# Fitting a helical minibinder to the loops of an Arsenophonus trypsin

The surface this binder covered on trypsin from Arsenophonus was made mostly of loops. A proline-rich stretch lay beside a second loop bearing a tyrosine, with a histidine, a short strand and several charged side chains around them. All structures and effects on binding described here came from computation, with no experiment behind them.

The target sequence: MINKYISNGTRAEPGEFPFFCALCLSDSADIDRHRCGSVLINKRWVLSAAHCIENIDIAKLNVYVGMEHYNPGAIYQDKVKIKRIICHPYWRNPPSDLDVICPPPFNVPYDIALLELARETISNDFASINGINKHLNLPEGTEVTAIGMGDTELGKTSEYLRKTIISLANPKQCIEVPEGYPPTCHKPALHICAIGNNTATEGGDSGSPLLANDGNNTVVGLVSRTIMQSMEFTRVSYYSDWILKNINK

The starting 63-residue minibinder: PTYFEELRFAKRLAKVIEEGATKEEIEEVIRESGIDPDWFISLVRKQDEEKLRKFAEFLRNMR

Predicted structure:
Amino acid sequence: MINKYISNGTRAEPGEFPFFCALCLSDSADIDRHRCGSVLINKRWVLSAAHCIENIDIAKLNVYVGMEHYNPGAIYQDKVKIKRIICHPYWRNPPSDLDVICPPPFNVPYDIALLELARETISNDFASINGINKHLNLPEGTEVTAIGMGDTELGKTSEYLRKTIISLANPKQCIEVPEGYPPTCHKPALHICAIGNNTATEGGDSGSPLLANDGNNTVVGLVSRTIMQSMEFTRVSYYSDWILKNINK
Amino acid sequence: PTYFEELRFAKRLAKVIEEGATKEEIEEVIRESGIDPDWFISLVRKQDEEKLRKFAEFLRNMR
Repeated sequence: MINKYISNGTRAEPGEFPFFCALCLSDSADIDRHRCGSVLINKRWVLSAAHCIENIDIAKLNVYVGMEHYNPGAIYQDKVKIKRIICHPYWRNPPSDLDVICPPPFNVPYDIALLELARETISNDFASINGINKHLNLPEGTEVTAIGMGDTELGKTSEYLRKTIISLANPKQCIEVPEGYPPTCHKPALHICAIGNNTATEGGDSGSPLLANDGNNTVVGLVSRTIMQSMEFTRVSYYSDWILKNINK
Repeated sequence: PTYFEELRFAKRLAKVIEEGATKEEIEEVIRESGIDPDWFISLVRKQDEEKLRKFAEFLRNMR
């Protein structure tokens, strides 16, 4: 029952995912607590999920670039403050012609945000982004790698970066709900659906990348939410023009 | 409300249903949420006990 919801993954190897960034929020005692994952896309910009940074005091947010583990003896490349956050303009404000507008708590699409670092990071380990650096088309059944530092099968956040292999699924597995339920807001053009074999993304994995096994760890998605055993990711290639427009200002 | 607040509401609603609340009690929880949930109340009114329990399972598993 506790393990119904990275669960059952393995620890990432040292240096395996140097573009991974942890987003941490300082608590009332000024202790950084893991909030979400994210990816470094250049010296000044990090990509994450919009829901991770809703109504957050930017002053309490810290980006740990190249994060590998918190304890013992934290390992990361850089720790940087945020200058500003740019949520996708349609986050919580979808266009009127979207086929389905889902009420809370079923969420709305466009779960993506850009975070501008307060300074250039010392890291040069940028992610390859599908729709920008690569242009992959991955069919259903393709194995991909999810990473994150969120909750584990033990019900608490991970002290280290974990990975797991999952498979791209037919969109129906993220759309289909028990009889009598409303449809989800899953849109294949905007989202990727995936399923694991007794493994999944969990709370705190939000904003973390979904990686192709293409030899470049190309980012194809960002963890958005999990419904039952089906995982929904923001499809980053849909947003490539929006990303480029904002980071080149 | 934030996404995390919406998830908290979903978890609370799931728990109330799983504990055997009446439809009137479920609707009251929905109205107290601060979320404008006319759609949710309509859905609850149309469901039998089995479908409500499946709905609670769906809500509890949202992440």

Each step made one or more substitutions in the best design so far and was compared with it. Residues belong to the binder unless identified as the target's.

## The first helix and the wider interface

Step 1 combined F4L, E6Y, F55Q and L59M and gave a much poorer predicted binder. F4 had rested against the target's R35 and H51, E6 had formed a salt bridge with target R92, and F55 and L59 had touched target F106. The variant could not be placed reliably. Removing a charge pair and two aromatic rings may have been costly, but no single substitution could be blamed.

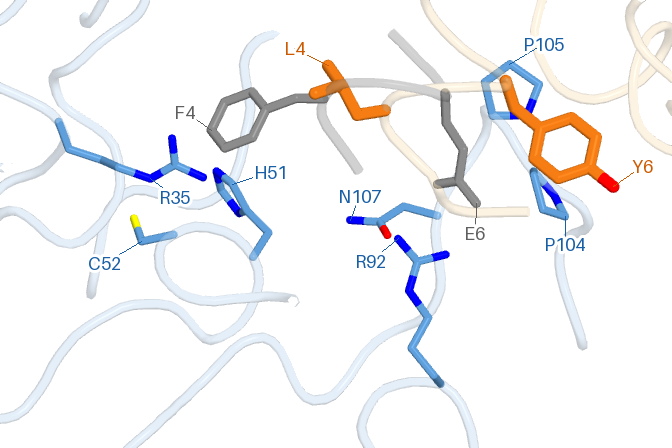
E6Y and F4L, laid onto the earlier pose near target R35, H51 and R92, with old side chains gray, new ones orange and target residues blue. Dashes in these pictures mark polar contacts in a single prediction; some don't hold up in repeat predictions, and the text doesn't count them.

In step 2, F4Y alone made neither a better nor a poorer predicted binder, and F4 stayed. Tyrosine lay against the target's R35 and H51 just as phenylalanine had, suggesting that the site had room for a hydroxyl but little use for one. Elsewhere, W39 lost touch with target P182.

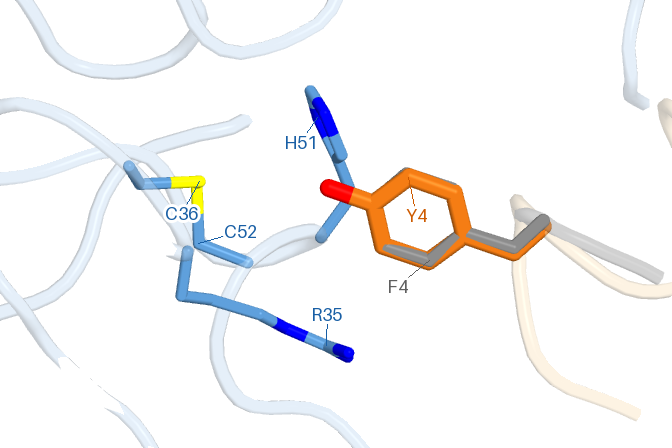
F4Y beside target R35 and H51.

A poorer predicted binder came from step 3, which joined R8K, W39Y, Q47L and M62Y. R8 had no steady partner, but W39 and M62 had both met target F106 and nearby prolines, while Q47 had hydrogen-bonded to the backbone of target G180. Leucine cannot make that side-chain bond, and tyrosine is stiffer than methionine. With no dependable pose for the variant, the cause remained open.

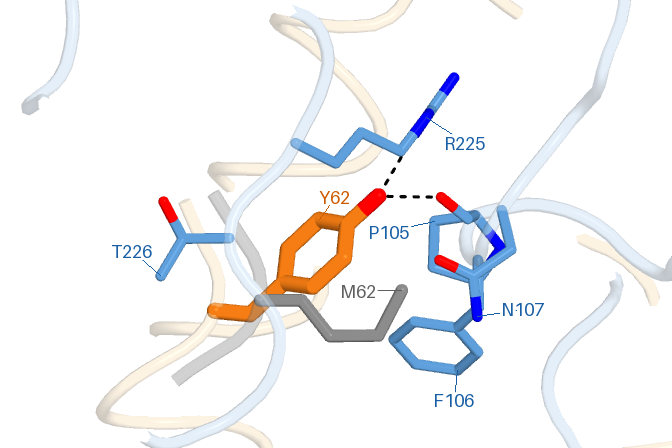
M62Y near target P105 and F106.

Step 4, with Y3W, E6D, R53F and M62L, produced a much poorer predicted binder. Y3 had leaned on the target's H51 and made a backbone hydrogen bond with its E54, whereas R53 had no lasting contact. Tryptophan needs more room, aspartate might fall short of target R92, and branched leucine might fit target P105 and F106 less well than M62 had. These remained guesses, as the variant's position was uncertain.

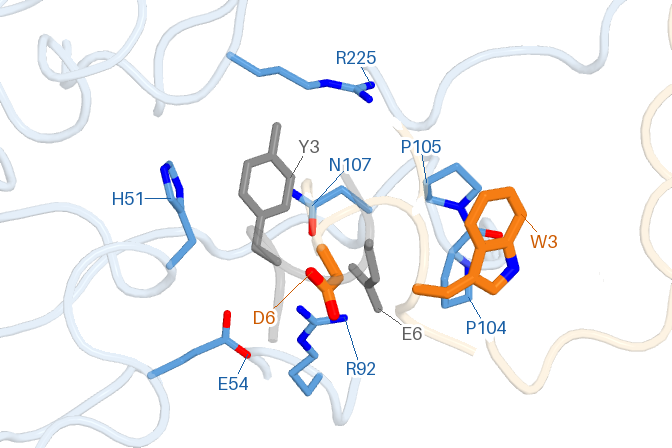
Y3W and E6D, laid onto the earlier pose near target H51, E54 and R92.

## Helix 3 and the proline-rich loop

F40Y, in step 5, made a better predicted binder and became the best design so far. F40 had sat against the target's P105 and F106. Y40 instead met target P103 and hydrogen-bonded to the backbone of target P104. Proline has no backbone NH to donate but still offers a carbonyl, so a ring tipped with a hydroxyl plausibly suited this loop by supplying both packing and a donor.

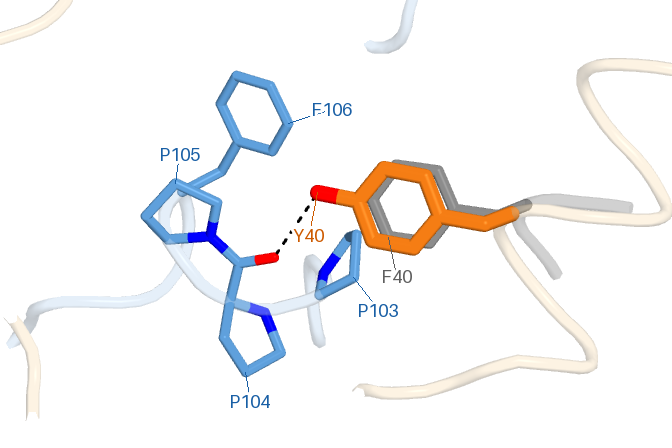
F40Y beside target P103, P104, P105 and F106.

Next door, W39L in step 6 gave a poorer predicted binder. W39 had spanned the target's P103 and P182, one from each loop. Flat aromatic rings stack well on prolines, and leucine probably could not cover the same ground, although the model offered no trustworthy pose to check.

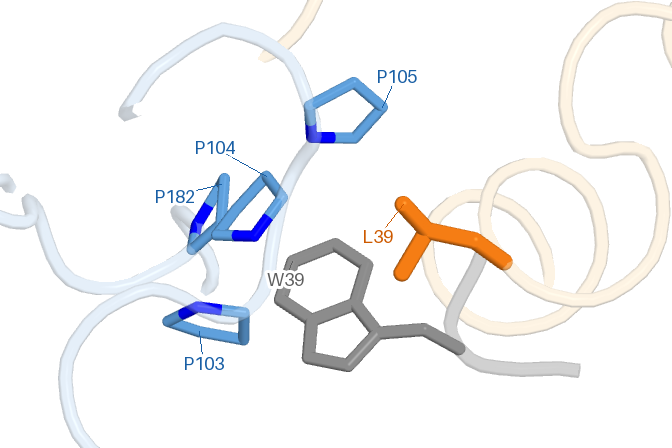
W39L near target P103 and P182.

## Helix 4 and the edges of the site

Step 7 introduced K54Y, and the result was a poorer predicted binder. In the best design so far, K54 had no steady contact with the target, and the variant had no well-defined placement. The contacts did not explain this loss.

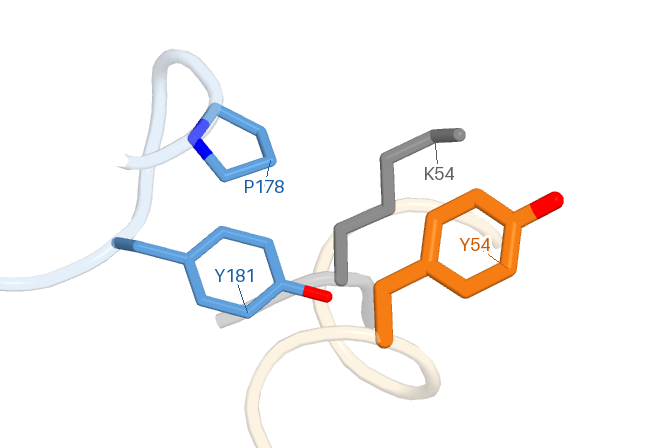
K54Y near target P178 and Y181.

Together, T2I, E57D, F58H and N61E made step 8 a much poorer predicted binder. T2 had touched the target's E54 and N55, N61 had met its M228, and E57 had only grazed that methionine. F58 had nestled among target F106, V177, I227 and M228. A polar histidine seems ill suited to that greasy patch, but it was not tested alone and the variant's pose was unresolved.

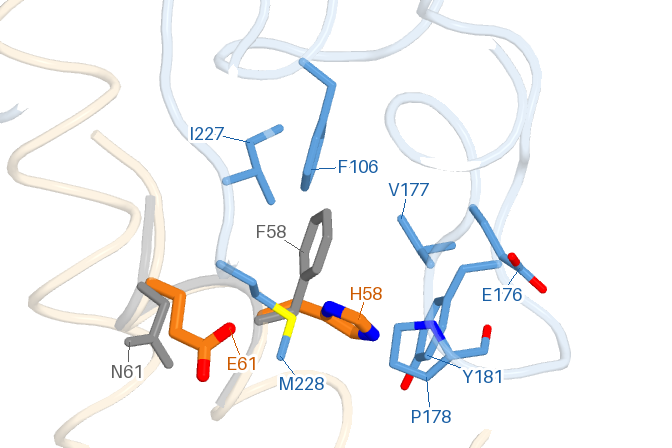
F58H and N61E, laid onto the earlier pose near target F106, V177, I227 and M228.

Step 9 brought Y3T, Y40H, L59I and N61H, yielding a poorer predicted binder. Y3 had by now been reaching the target's H51, P105 and V108, a span threonine would struggle to match. Histidine might also miss Y40's hydrogen bond to target P104. L59 and N61 had touched target F106 and M228, respectively, but no convincing pose emerged to show what their replacements did.

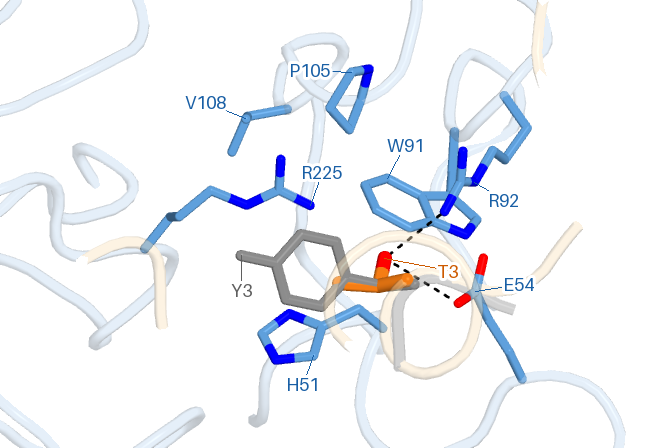
Y3T near target H51, P105 and V108.

In step 10, Q47F and N61Y gave a better predicted binder, and both were carried forward. Q47 had been only brushing the target's G180, whereas F47 lay against both G180 and Y181 of that loop. Y61 kept N61's contact with target M228, added a hydrogen bond between their backbones and reached target K4 and Y5. Both rings widened the interface, so the gain could not be assigned to either alone.

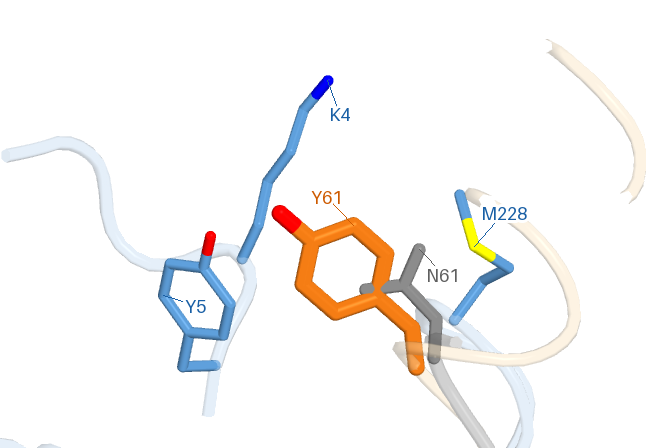
N61Y beside target K4, Y5 and M228.

## Around the two loops and the target's N-terminus

Step 11 tried W39Y by itself and produced a better predicted binder, the new best design so far. Y39 still bridged the target's P103 and P182, though it gave up W39's contact with target P183. Meanwhile K51 gained contact with target Y181, and F58 with target V177. The smaller ring may have let helix 4 settle more snugly. The same substitution had been part of the poorer variant in step 3, a reminder that a group's result says little about each member.

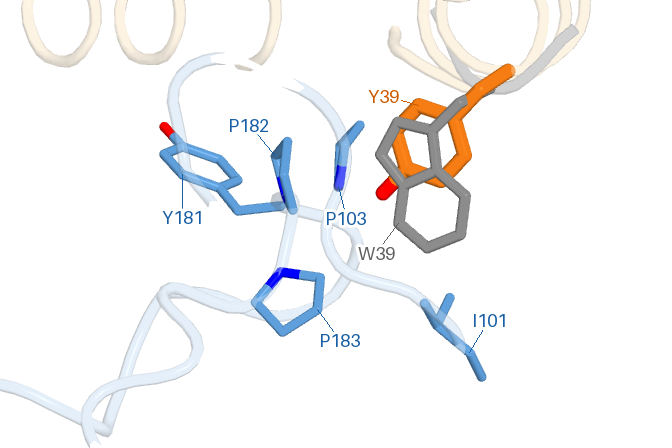
W39Y beside target P103, P182 and P183.

The set of Y3H, E6L, D36E and E57R in step 12 was a much poorer predicted binder. D36 had touched the target's P103 and E57 its M228. Leucine could not preserve E6's salt bridge with target R92, and histidine offered less surface than Y3. Either might have mattered, but the binder could not be positioned with confidence.

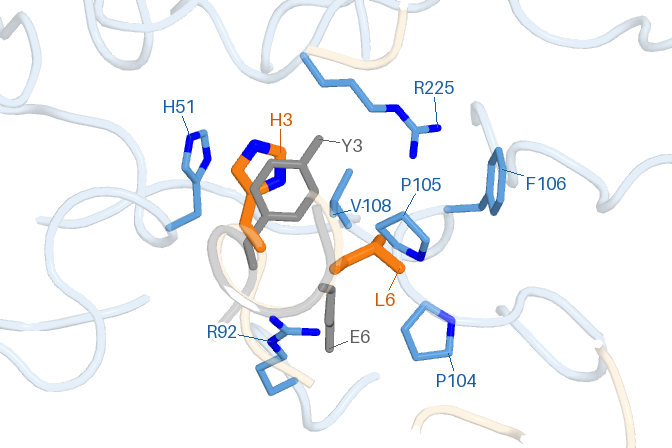
Y3H and E6L, laid onto the earlier pose near target H51, R92 and P105.

With V16A, S42N, R60M and Y61S, step 13 delivered a better predicted binder, and all four were kept. Positions 16 and 42 had no steady target contact before or after, and M60 dropped R60's contact with target M1. Y61 had engaged the target's M1, I2 and M228, while S61 touched target Y5 and M228 and hydrogen-bonded to the latter's backbone. A large ring thus seemed unnecessary at 61, though the contacts did not reveal which change helped.

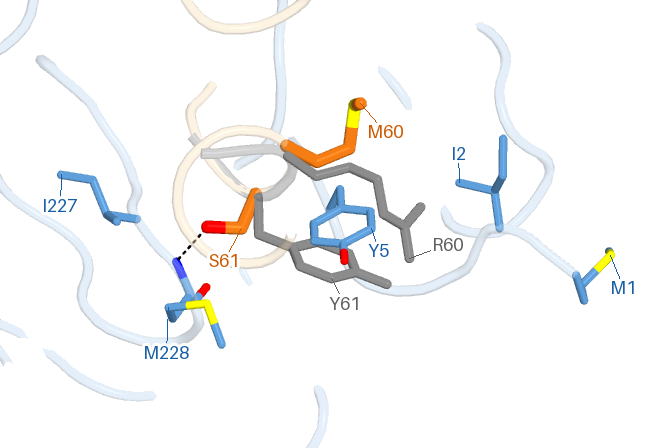
Y61S and R60M near target M1, I2, Y5 and M228.

F47V made a poorer predicted binder in step 14. F47 had covered the target's G180 and Y181, but valine made no steady contact. K51 also lost its hydrogen bond to the backbone of target E179 and its contact with target Y181. The ring probably provided reach and helped hold this loop against the binder.

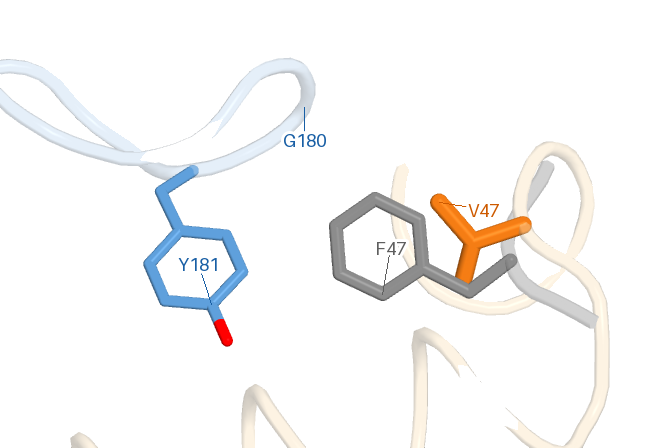
F47V near target G180 and Y181.

## The binder's tail and the contacts along the loops

Step 15 combined Y40F, E57D, L59M and R63Y for a much poorer predicted binder. F40 touched the target's P104 without the hydrogen bond, D57 lost E57's faint contacts, and M59 only skimmed target F106. Y63 retained R63's backbone bond with target T226 but lost the salt bridge to target E202 and the hydrogen bonds to the backbones of target Y5 and M228. Several polar links vanished at once, so their costs could not be separated.

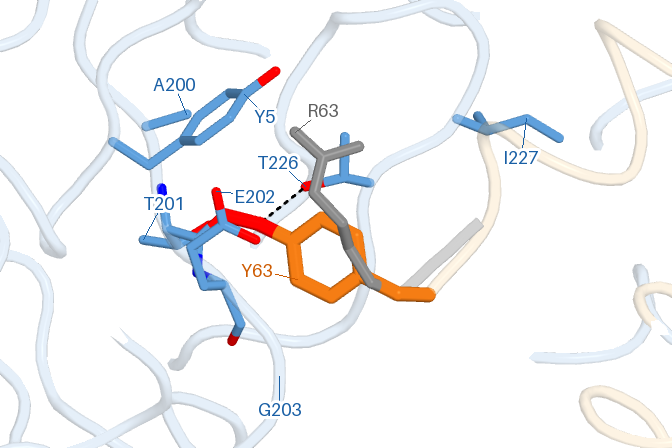
R63Y near target Y5, E202 and T226.

Step 16 isolated Y40F, which on its own gave a much poorer predicted binder. F40 still packed against the target's P103 and also met its F106, yet the hydrogen bond to target P104 was gone. K51 lost its hold on target E179 and Y181, and F58 on target M228. Together with step 5, this suggested that the hydroxyl helped seat the wider interface.

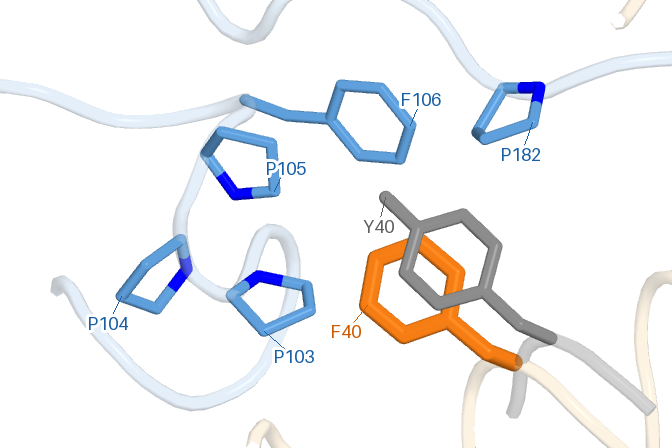
Y40F beside target P103, P104 and F106.

A10L and K51L, paired in step 17, also resulted in a much poorer predicted binder. L10 touched the target's P105 as A10 had, but Y3 lost that proline, and E6 and I35 lost target P104, perhaps because the extra bulk pushed the loop away. L51 only grazed target E179 and Y181 and lacked lysine's hydrogen bond. Either substitution could have been responsible.

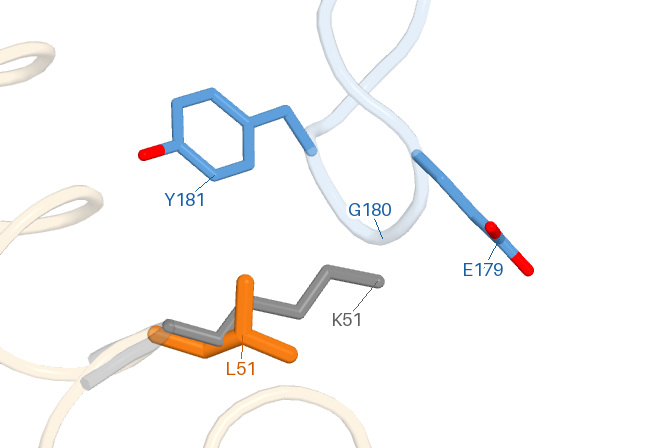
K51L near target E179, G180 and Y181.

In step 18, F4Y, Y39R, E57I and R63K added up to a much poorer predicted binder. Y4 kept F4's partners, and I57 lost only E57's faint contacts. R39 touched the target's P103 but no longer its P182. K63 preserved the salt bridge with target E202 while losing R63's hydrogen bonds to target Y5 and M228. The broken bridge between loops and the loss of arginine's multiple donors were plausible causes, though neither was isolated.

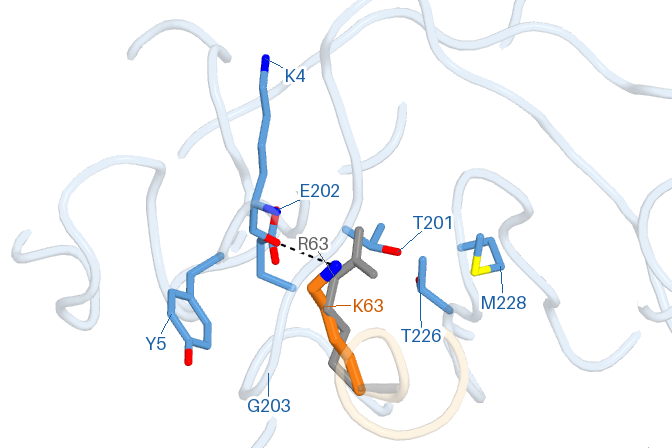
R63K near target Y5, E202, T226 and M228.

## The whole interface

The best design overall came from step 13. Carrying V16A, W39Y, F40Y, S42N, Q47F, R60M and N61S, it was a much better predicted binder than the start, with a confidently modelled interface.

Its sequence: PTYFEELRFAKRLAKAIEEGATKEEIEEVIRESGIDPDYYINLVRKFDEEKLRKFAEFLMSMR

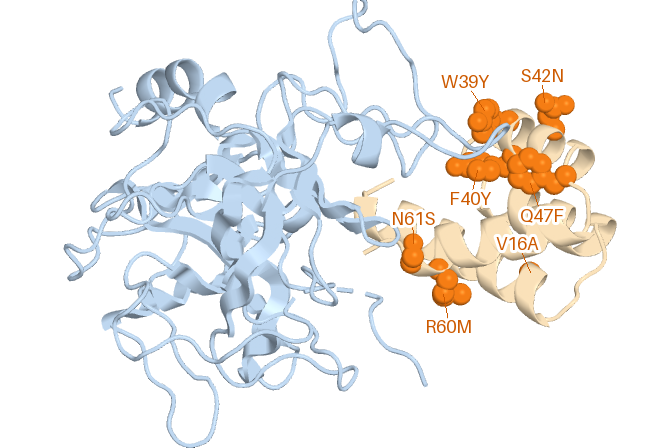
The final complex, with the target pale blue, the binder pale orange and side chains that differ from the start as orange spheres.

The predictions favored aromatic rings against the target's two loops, with the clearest evidence from single substitutions. Position 40 did best with tyrosine, which could hydrogen-bond to the backbone of target P104. At 39, tyrosine spanning target P103 and P182 was preferred to tryptophan, and tryptophan to leucine. At 47, phenylalanine reached target G180 and Y181 where valine could not. Position 4 accepted either phenylalanine or tyrosine against target R35 and H51.

Other preferences were less certain because those positions changed only in groups. The favored design kept Y3 against target H51, a small A10 beside target P105, and nonpolar F55, F58, L59 and M62 around target F106 and Y181. Its polar links included E6 to target R92, K51 to the backbone of target E179, S61 to that of target M228, and R63 to target E202 and nearby backbone. The predictions argued against removing the hydroxyl at 40, putting small aliphatic side chains at 39 or 47, or placing tyrosine at 54, and more tentatively against giving up those polar links.